# Nanobody mutations against mitomycin resistance protein

The target is a bacterial mitomycin resistance protein.

Target sequence: MNPAKVDRARLHRLEDLPNIGKACAADLRLIGITTPAQLTGRDPYELYDLLCVATATRQDPCMIDVFVSIVRFMDGGPSQPWWAYTAERKARQAAQRQPSAR

Starting nanobody, numbered sequentially along the chain: QVQLVESGGGSVQAGGSLRLSCAASGYTSSIPIMGWFRQAPGKEREGVAALVRRTGLAYYADSVKGRFTVSLDNAKNTVYLQMNSLKPEDTALYYCAAFGWDPGPLLGPEFYDYWGQGTQVTVSA

Predicted complex (target, then binder):
Amino acid sequence: MNPAKVDRARLHRLEDLPNIGKACAADLRLIGITTPAQLTGRDPYELYDLLCVATATRQDPCMIDVFVSIVRFMDGGPSQPWWAYTAERKARQAAQRQPSAR
Amino acid sequence: QVQLVESGGGSVQAGGSLRLSCAASGYTSSIPIMGWFRQAPGKEREGVAALVRRTGLAYYADSVKGRFTVSLDNAKNTVYLQMNSLKPEDTALYYCAAFGWDPGPLLGPEFYDYWGQGTQVTVSA
């Protein structure tokens, strides 16, 4: 659903979540997420890894940003477009590309 | 630069076991996925298994599912392939590989940027 149209009082289906259309709802069901309530307390990076294995495919990294958007929304955060989280992901990935710090 | 060195290949009889090792060095902490591939003489290189480093989740080719297990030792920066119930058709040169940055199939060799030299596994009837 368009993040601007999300109604927190009417979260019955996965498609009622911000950034979640038909295709992304099917992906969530593939990894065992069938209701919005199941996202509370989940790790978006773990959800991404589960999807990669379930599809036998390394997914587009923007899927991480979508999963961050819905997990944080269900944890009480604002309804935001997925690209609001891209800078945070890229900063985390840049830290991982450097040699291990001791 | 990522460098991968396989070891643990050898000859065994059918039904036997081997454990392959892949020692990784360089900027390995940035690699999201490690893979095992194999190539028999006269055949195309095929994916065997893939490991997601963050979570330890693994995907297996149908031909090895239930017989092979991939694992990671973070302290040694080493990926393992435990091969049980080996069959003559498992005879191949086995390669360790590191996934690139582009999205794509976990068992697609064209999506792996770094490769080891390979270690030979020979399974006799």

The structures here are computed, and each mutation's effect is inferred from the predicted interface rather than measured.

## CDR1 and CDR3 near target R58

Problem: Beginning with the starting nanobody as the parent, what does P32Q in CDR1 do?

Solution: It is expected to help. P32 only grazes target R58, whereas Q32 hydrogen-bonds to target R58 and Q96. Glutamine's longer reach and polar amide probably suit these polar neighbours better than a proline ring. This mutant becomes the parent.

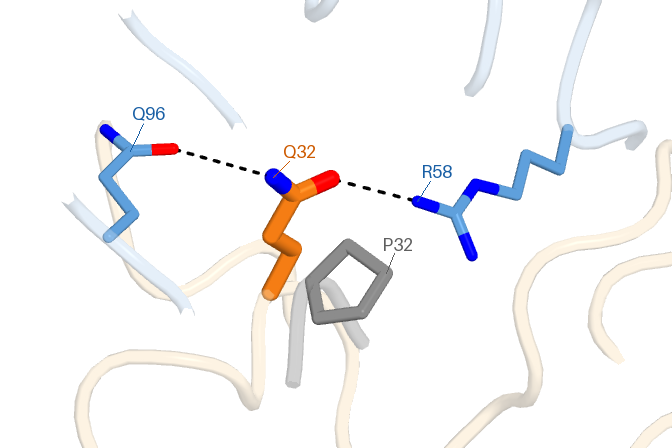
P32Q beside target R58 and Q96, with the old side chain gray, the new one orange and the target's residues blue. In every panel, a dashed line is a polar contact in that particular model; the text counts only contacts that most of the models share.

Problem: How does the nanobody respond to L106I in CDR3?

Solution: This mutation is expected to hurt badly. L106 rests against target loop residues A56, T57 and R58, and its backbone hydrogen-bonds to that of A56. With isoleucine, no reliable binding arrangement emerges. Both side chains are hydrophobic and equal in size, so branching closer to the backbone may be what spoils the fit. The parent keeps L106.

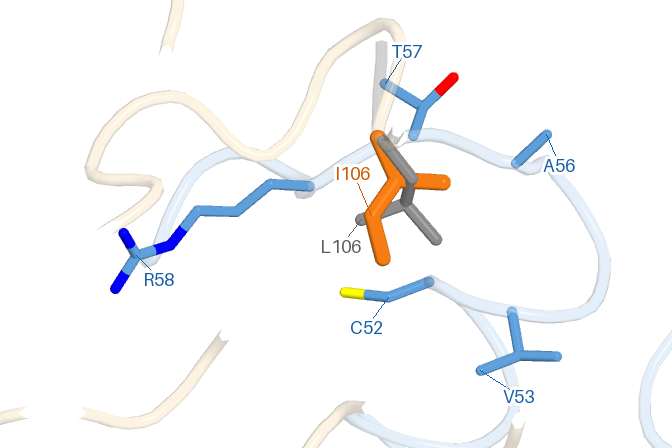
L106I overlaid on the parent's pose, with target C52, V53, A56, T57 and R58.

Problem: What follows from W101P in CDR3?

Solution: The swap is expected to help. W101 lies against target R97, while P101 instead makes a backbone hydrogen bond to target R58. Nanobody S30 and Q32 both lose their hydrogen bonds to target Q96. Proline may hold CDR3 in a shape suited to R58, outweighing those losses. P101 is carried forward.

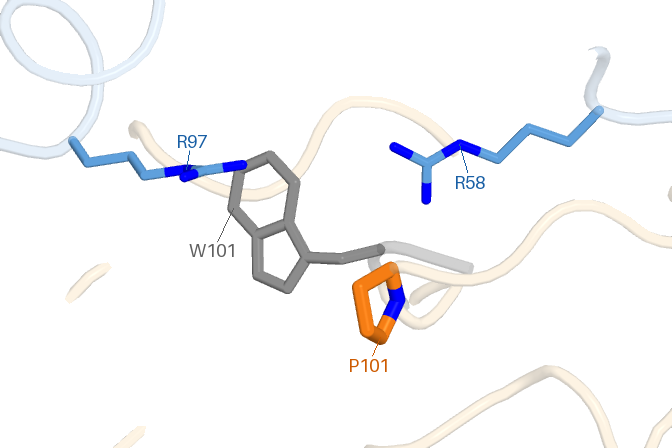
W101P with target R58 and R97.

Problem: What is the effect of L106R in CDR3?

Solution: Arginine is expected to hurt severely. Leucine's contacts with target A56 through R58 give way to a complex that cannot be modelled with confidence. A long, positive side chain may sit poorly near target R58, but since isoleucine also fares badly, leucine's shape is the likelier common explanation. The parent is unchanged.

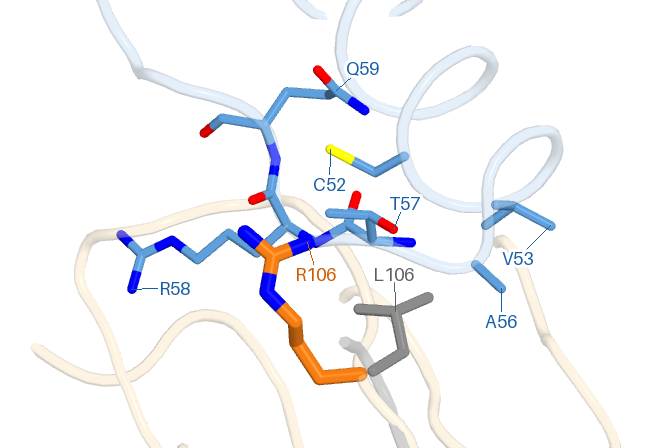
L106R overlaid on the parent's pose, with target C52, V53, A56, T57, R58 and Q59.

## The CDR1 edge and the CDR2 face

Problem: How does S29D in CDR1 compare with the parent?

Solution: It is expected to make little difference. S29 hydrogen-bonds to the target backbone at Q96 and Q98, whereas D29 simply rests against Q96 and R97, forming no salt bridge with the arginine. This edge seems able to trade one kind of contact for another. S29 stays.

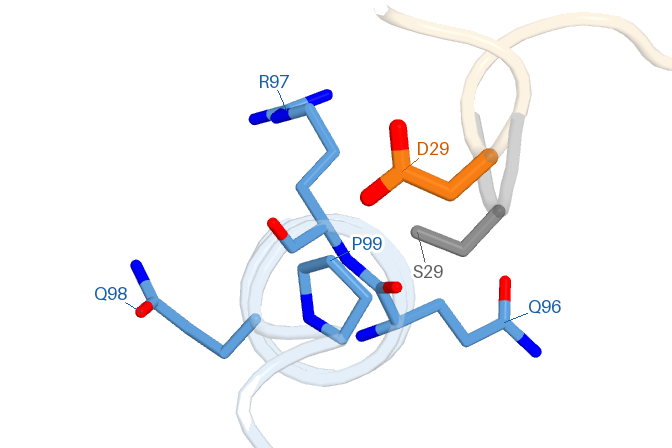
S29D with target Q96, R97, Q98 and P99.

Problem: What happens with T55S in CDR2?

Solution: No real change is expected. T55 touches the target helix at E46 and D49 and hydrogen-bonds to D49. Serine loses the E46 contact but keeps the bond, while nanobody L57 gains contact with target V53. The shared hydroxyl probably matters more than threonine's methyl group. The parent retains T55.

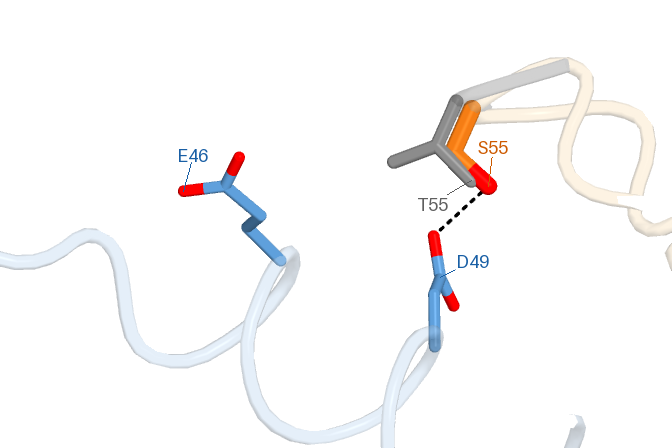
T55S with target E46 and D49.

Problem: What comes of combining L57Y and A58V in CDR2 with F99V in CDR3?

Solution: Together they are expected to hurt greatly. Y57 keeps leucine's contacts with target D49 and L50 and adds a hydrogen bond to E46. Nanobody position 58 just brushes target V53 as either residue. V99 loses phenylalanine's contact with target R58, and nanobody S30 leaves target R97. Removing an aromatic ring from beside the arginine is a plausible cost, though this mutant cannot isolate it. None of the mutations is kept.

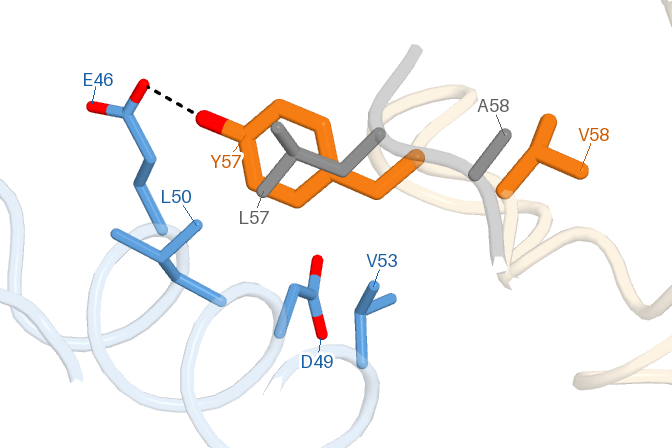
L57Y and A58V with target E46, D49, L50 and V53.

## CDR3 along the target loop

Problem: What does D102N in CDR3 do?

Solution: Its expected effect is about neutral. Aspartate and asparagine both make only glancing contact with target R58. The negative charge apparently contributes little, despite the nearby arginine. The parent keeps D102.

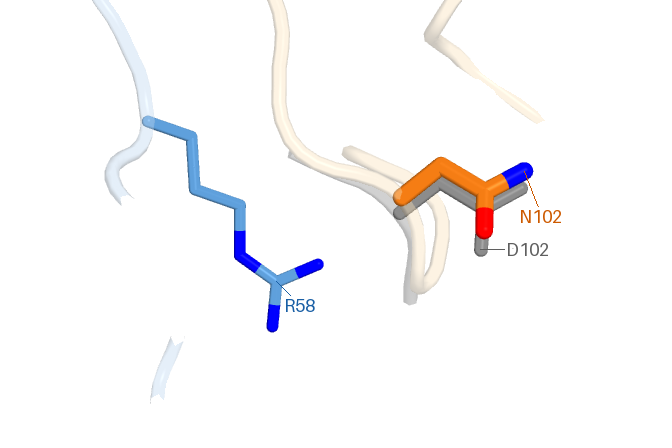
D102N beside target R58.

Problem: How does CDR3 take G100N, G104P and L106I together?

Solution: The combination is expected to hurt badly. In the parent, the backbones of G100 and G104 hydrogen-bond to target R58, and that of L106 to target A56. The mutant has no dependable placement on the target. Proline lacks a backbone NH and restricts the loop, but L106I is already very damaging alone, so neither glycine's role can be judged here. The parent stands.

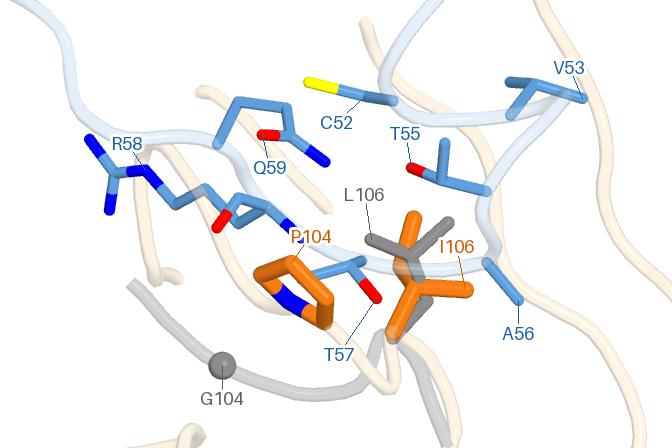
L106I and G104P overlaid on the parent's pose, with target C52, V53, T55, A56, T57, R58 and Q59.

Problem: What is the result of D102N, P103I and F111Y, all in CDR3?

Solution: This set is expected to help. N102 makes a backbone hydrogen bond to target R58, which D102 only skims, while nanobody G100 loses its own. P103 touches target Q59 and D60, and I103 only D60. Position 111 has no consistent target contact before or after.

Since D102N alone is neutral, the gain seems to need at least one of the other mutations. Replacing the proline may let the backbone settle differently, but the contacts do not establish the cause. All three pass into the new parent.

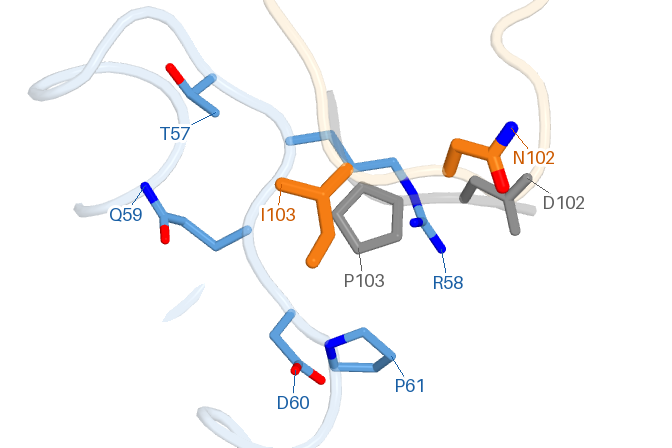
P103I and D102N with target T57, R58, Q59, D60 and P61.

## CDR2 and CDR3 across the helix and loop

Problem: How does R54I in CDR2 fare?

Solution: It is expected to hurt severely. R54 lies against target Y45 and forms a salt bridge with D49, pairing well with both an aromatic ring and an acid. Short, uncharged isoleucine cannot make that bridge, which probably explains why the predicted complex becomes unreliable. R54 stays.

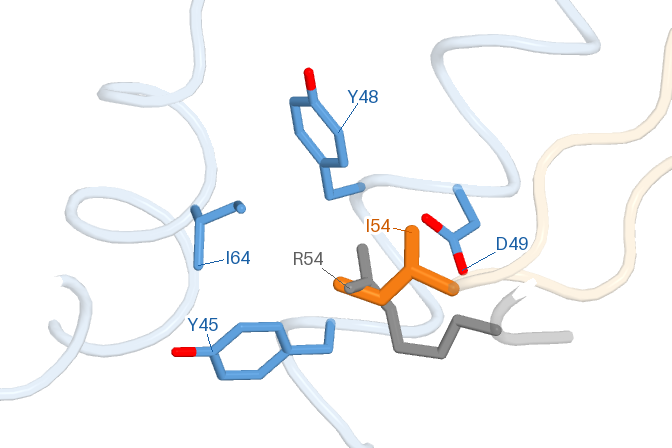
R54I overlaid on the parent's pose, with target Y45, Y48, D49 and I64.

Problem: What does L106I do in the present parent, with its altered CDR3?

Solution: Again it is expected to hurt badly. L106 still sits against target A56 through R58, bonded to the A56 backbone, and the isoleucine mutant again lacks a trustworthy pose. The preference for leucine persists despite the changes nearby, and L106 is retained.

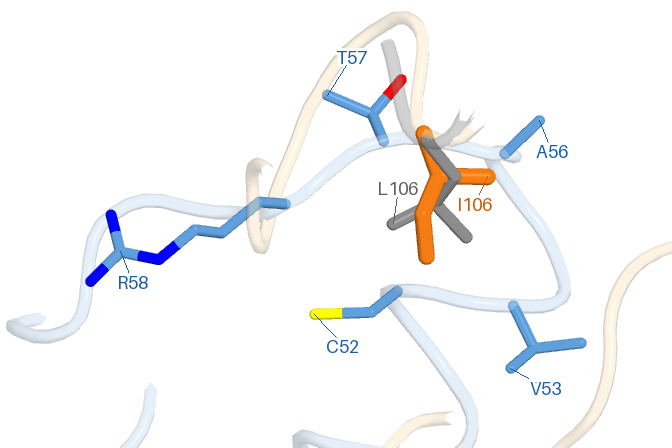
L106I overlaid on the present parent's pose, with target C52, V53, A56, T57 and R58.

Problem: What happens when V52A and T55S in CDR2 accompany I103F in CDR3?

Solution: The mutant is expected to hurt the interface greatly. A52 still touches target D49, and S55 keeps the hydrogen bond to D49 while losing contact with E46. F103 spreads beyond target D60 to R58, Q59 and P61, and nanobody G100 regains its backbone bond to R58. These contacts do not explain the decline. T55S is harmless in an earlier parent, so suspicion falls on the other mutations or the combination. None is kept.

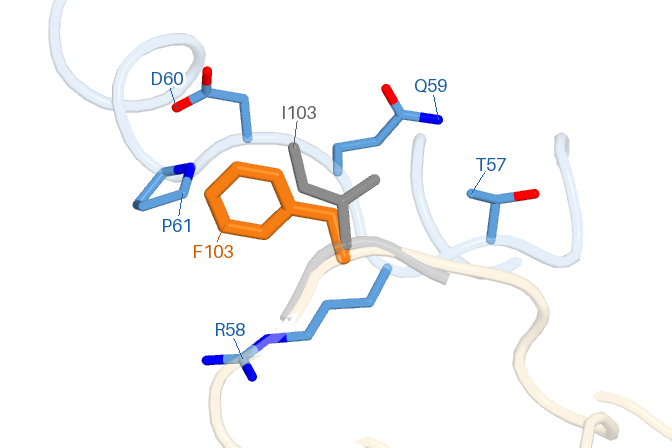
I103F with target T57, R58, Q59, D60 and P61.

Problem: What about V52S and R54K in CDR2 with I103Y in CDR3?

Solution: These are expected to hurt heavily. In the parent, V52 and R54 meet target D49, R54 also meets Y45, and I103 touches D60. The mutant's placement is too uncertain to assign contacts. Like the previous mutant, it shrinks position 52 and puts a ring at 103, and either could be costly. Lysine also lacks arginine's flat guanidinium group. The parent is unchanged.

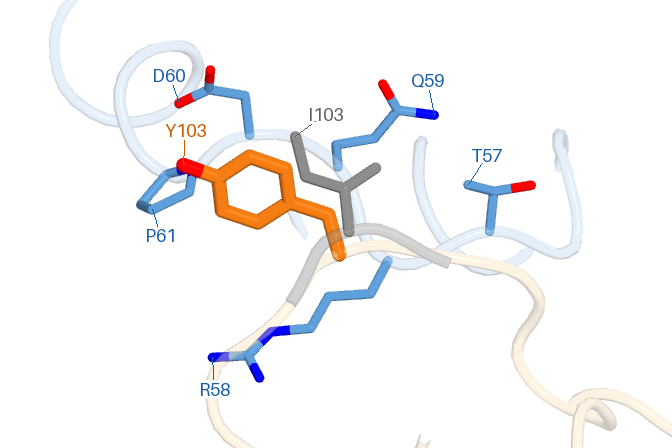
I103Y with target T57, R58, Q59, D60 and P61.

Problem: What is the joint effect of R54K in CDR2 and F99E and G104A in CDR3?

Solution: They are expected to hurt a great deal. The mutations touch R54's salt bridge with target D49, F99's contact with target R58 and G104's backbone bond to R58, and no convincing complex results. Glutamate could in principle pair with R58, and lysine with D49, but matching charges are evidently not enough in this combination. The individual effects cannot be separated, and the parent stays.

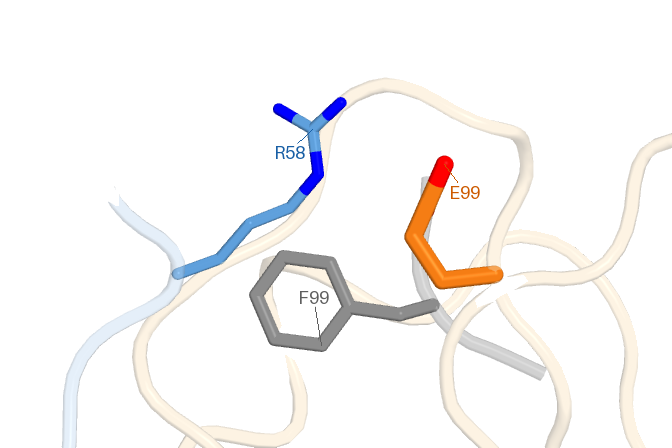
F99E overlaid on the parent's pose, with target R58.

## Nanobody position 104 and other loop sites

Problem: How do Y27P in CDR1 and F99H and G104L in CDR3 perform together?

Solution: The trio is expected to hurt badly. Y27 only brushes target R97 and P99, whereas F99 and G104 both engage target R58. The mutant cannot be placed reliably. The CDR3 mutations are the likelier causes, given their closer contacts, though proline could also reshape CDR1. None is adopted.

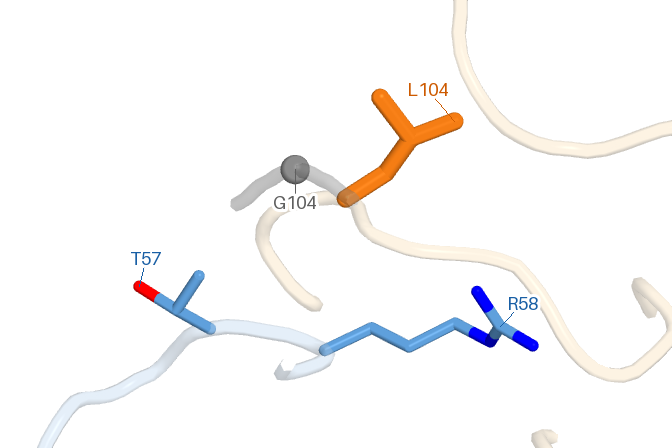
G104L overlaid on the parent's pose, with target T57 and R58.

Problem: What does G104M in CDR3 do alone?

Solution: By itself it is expected to hurt severely. G104 bonds backbone to backbone with target R58, and methionine leaves no credible binding arrangement. Such a close approach may leave no room for a side chain, or may need a bend that only glycine adopts easily. G104 stays.

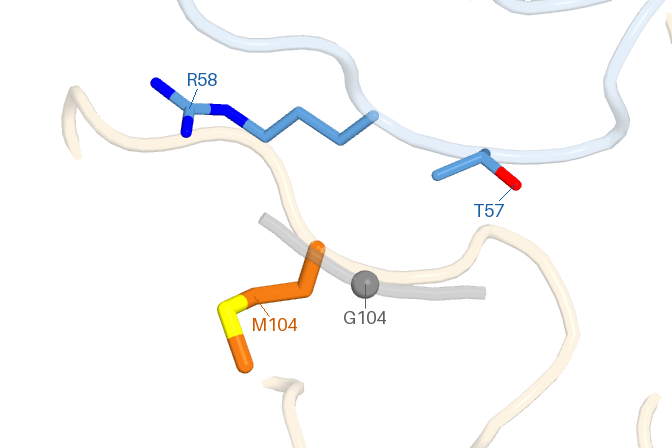
G104M overlaid on the parent's pose, with target T57 and R58.

Problem: And what does G104V do?

Solution: Valine, too, is expected to hurt greatly. In place of glycine's backbone bond to target R58, the prediction again offers no dependable pose. A short, branched side chain fares as poorly as a long, flexible one, suggesting that having no side chain is what counts. The parent keeps G104.

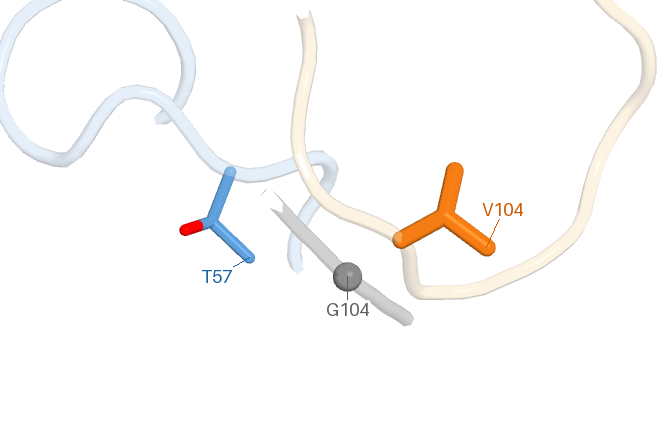
G104V beside target T57.

## What this target wants from a binder

The best design carries P32Q, W101P, D102N, P103I and F111Y. It is expected to improve greatly on the starting nanobody, and its interface is predicted with confidence.

Its sequence: QVQLVESGGGSVQAGGSLRLSCAASGYTSSIQIMGWFRQAPGKEREGVAALVRRTGLAYYADSVKGRFTVSLDNAKNTVYLQMNSLKPEDTALYYCAAFGPNIGPLLGPEYYDYWGQGTQVTVSA

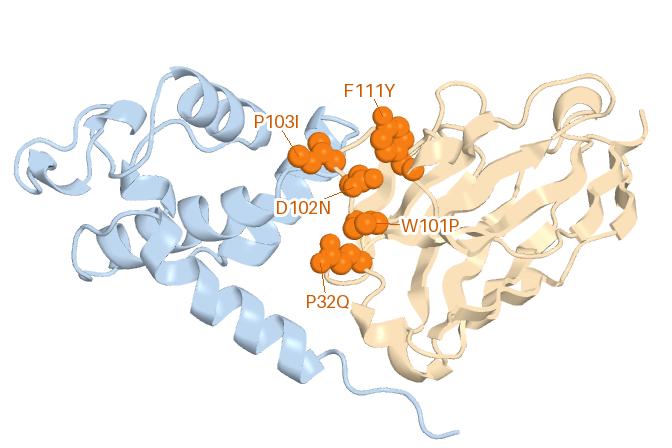
The whole final complex, with the target pale blue, the nanobody pale orange and the side chains that differ from the start as orange spheres.

At the target loop around R58, the predictions favor a CDR3 that bonds through its backbone: P101, N102 and G104 to R58, and L106 to A56. They favor glycine at 104 and leucine specifically at 106, with proline preferred to tryptophan at 101. N102, I103 and Y111 are supported only as a set. Nanobody I33 and F99 also rest against R58. F99 looks worth keeping, although it is never changed alone.

At the target helix, the predictions favor arginine at nanobody position 54, facing Y45 and D49, and a small hydroxyl side chain at 55 to bond with D49. Hydrophobic V52 and L57 complete that patch. In CDR1, glutamine is preferred to proline at 32, although its early hydrogen bonds are not a feature of the final interface, and position 29 accepts serine or aspartate.

The predictions argue against adding a side chain at 104, substituting isoleucine or arginine at 106, and giving up the salt bridge at 54. Smaller residues at 52, aromatic rings at 103 and lysine at 54 also call for caution, though that evidence comes only from combined mutations.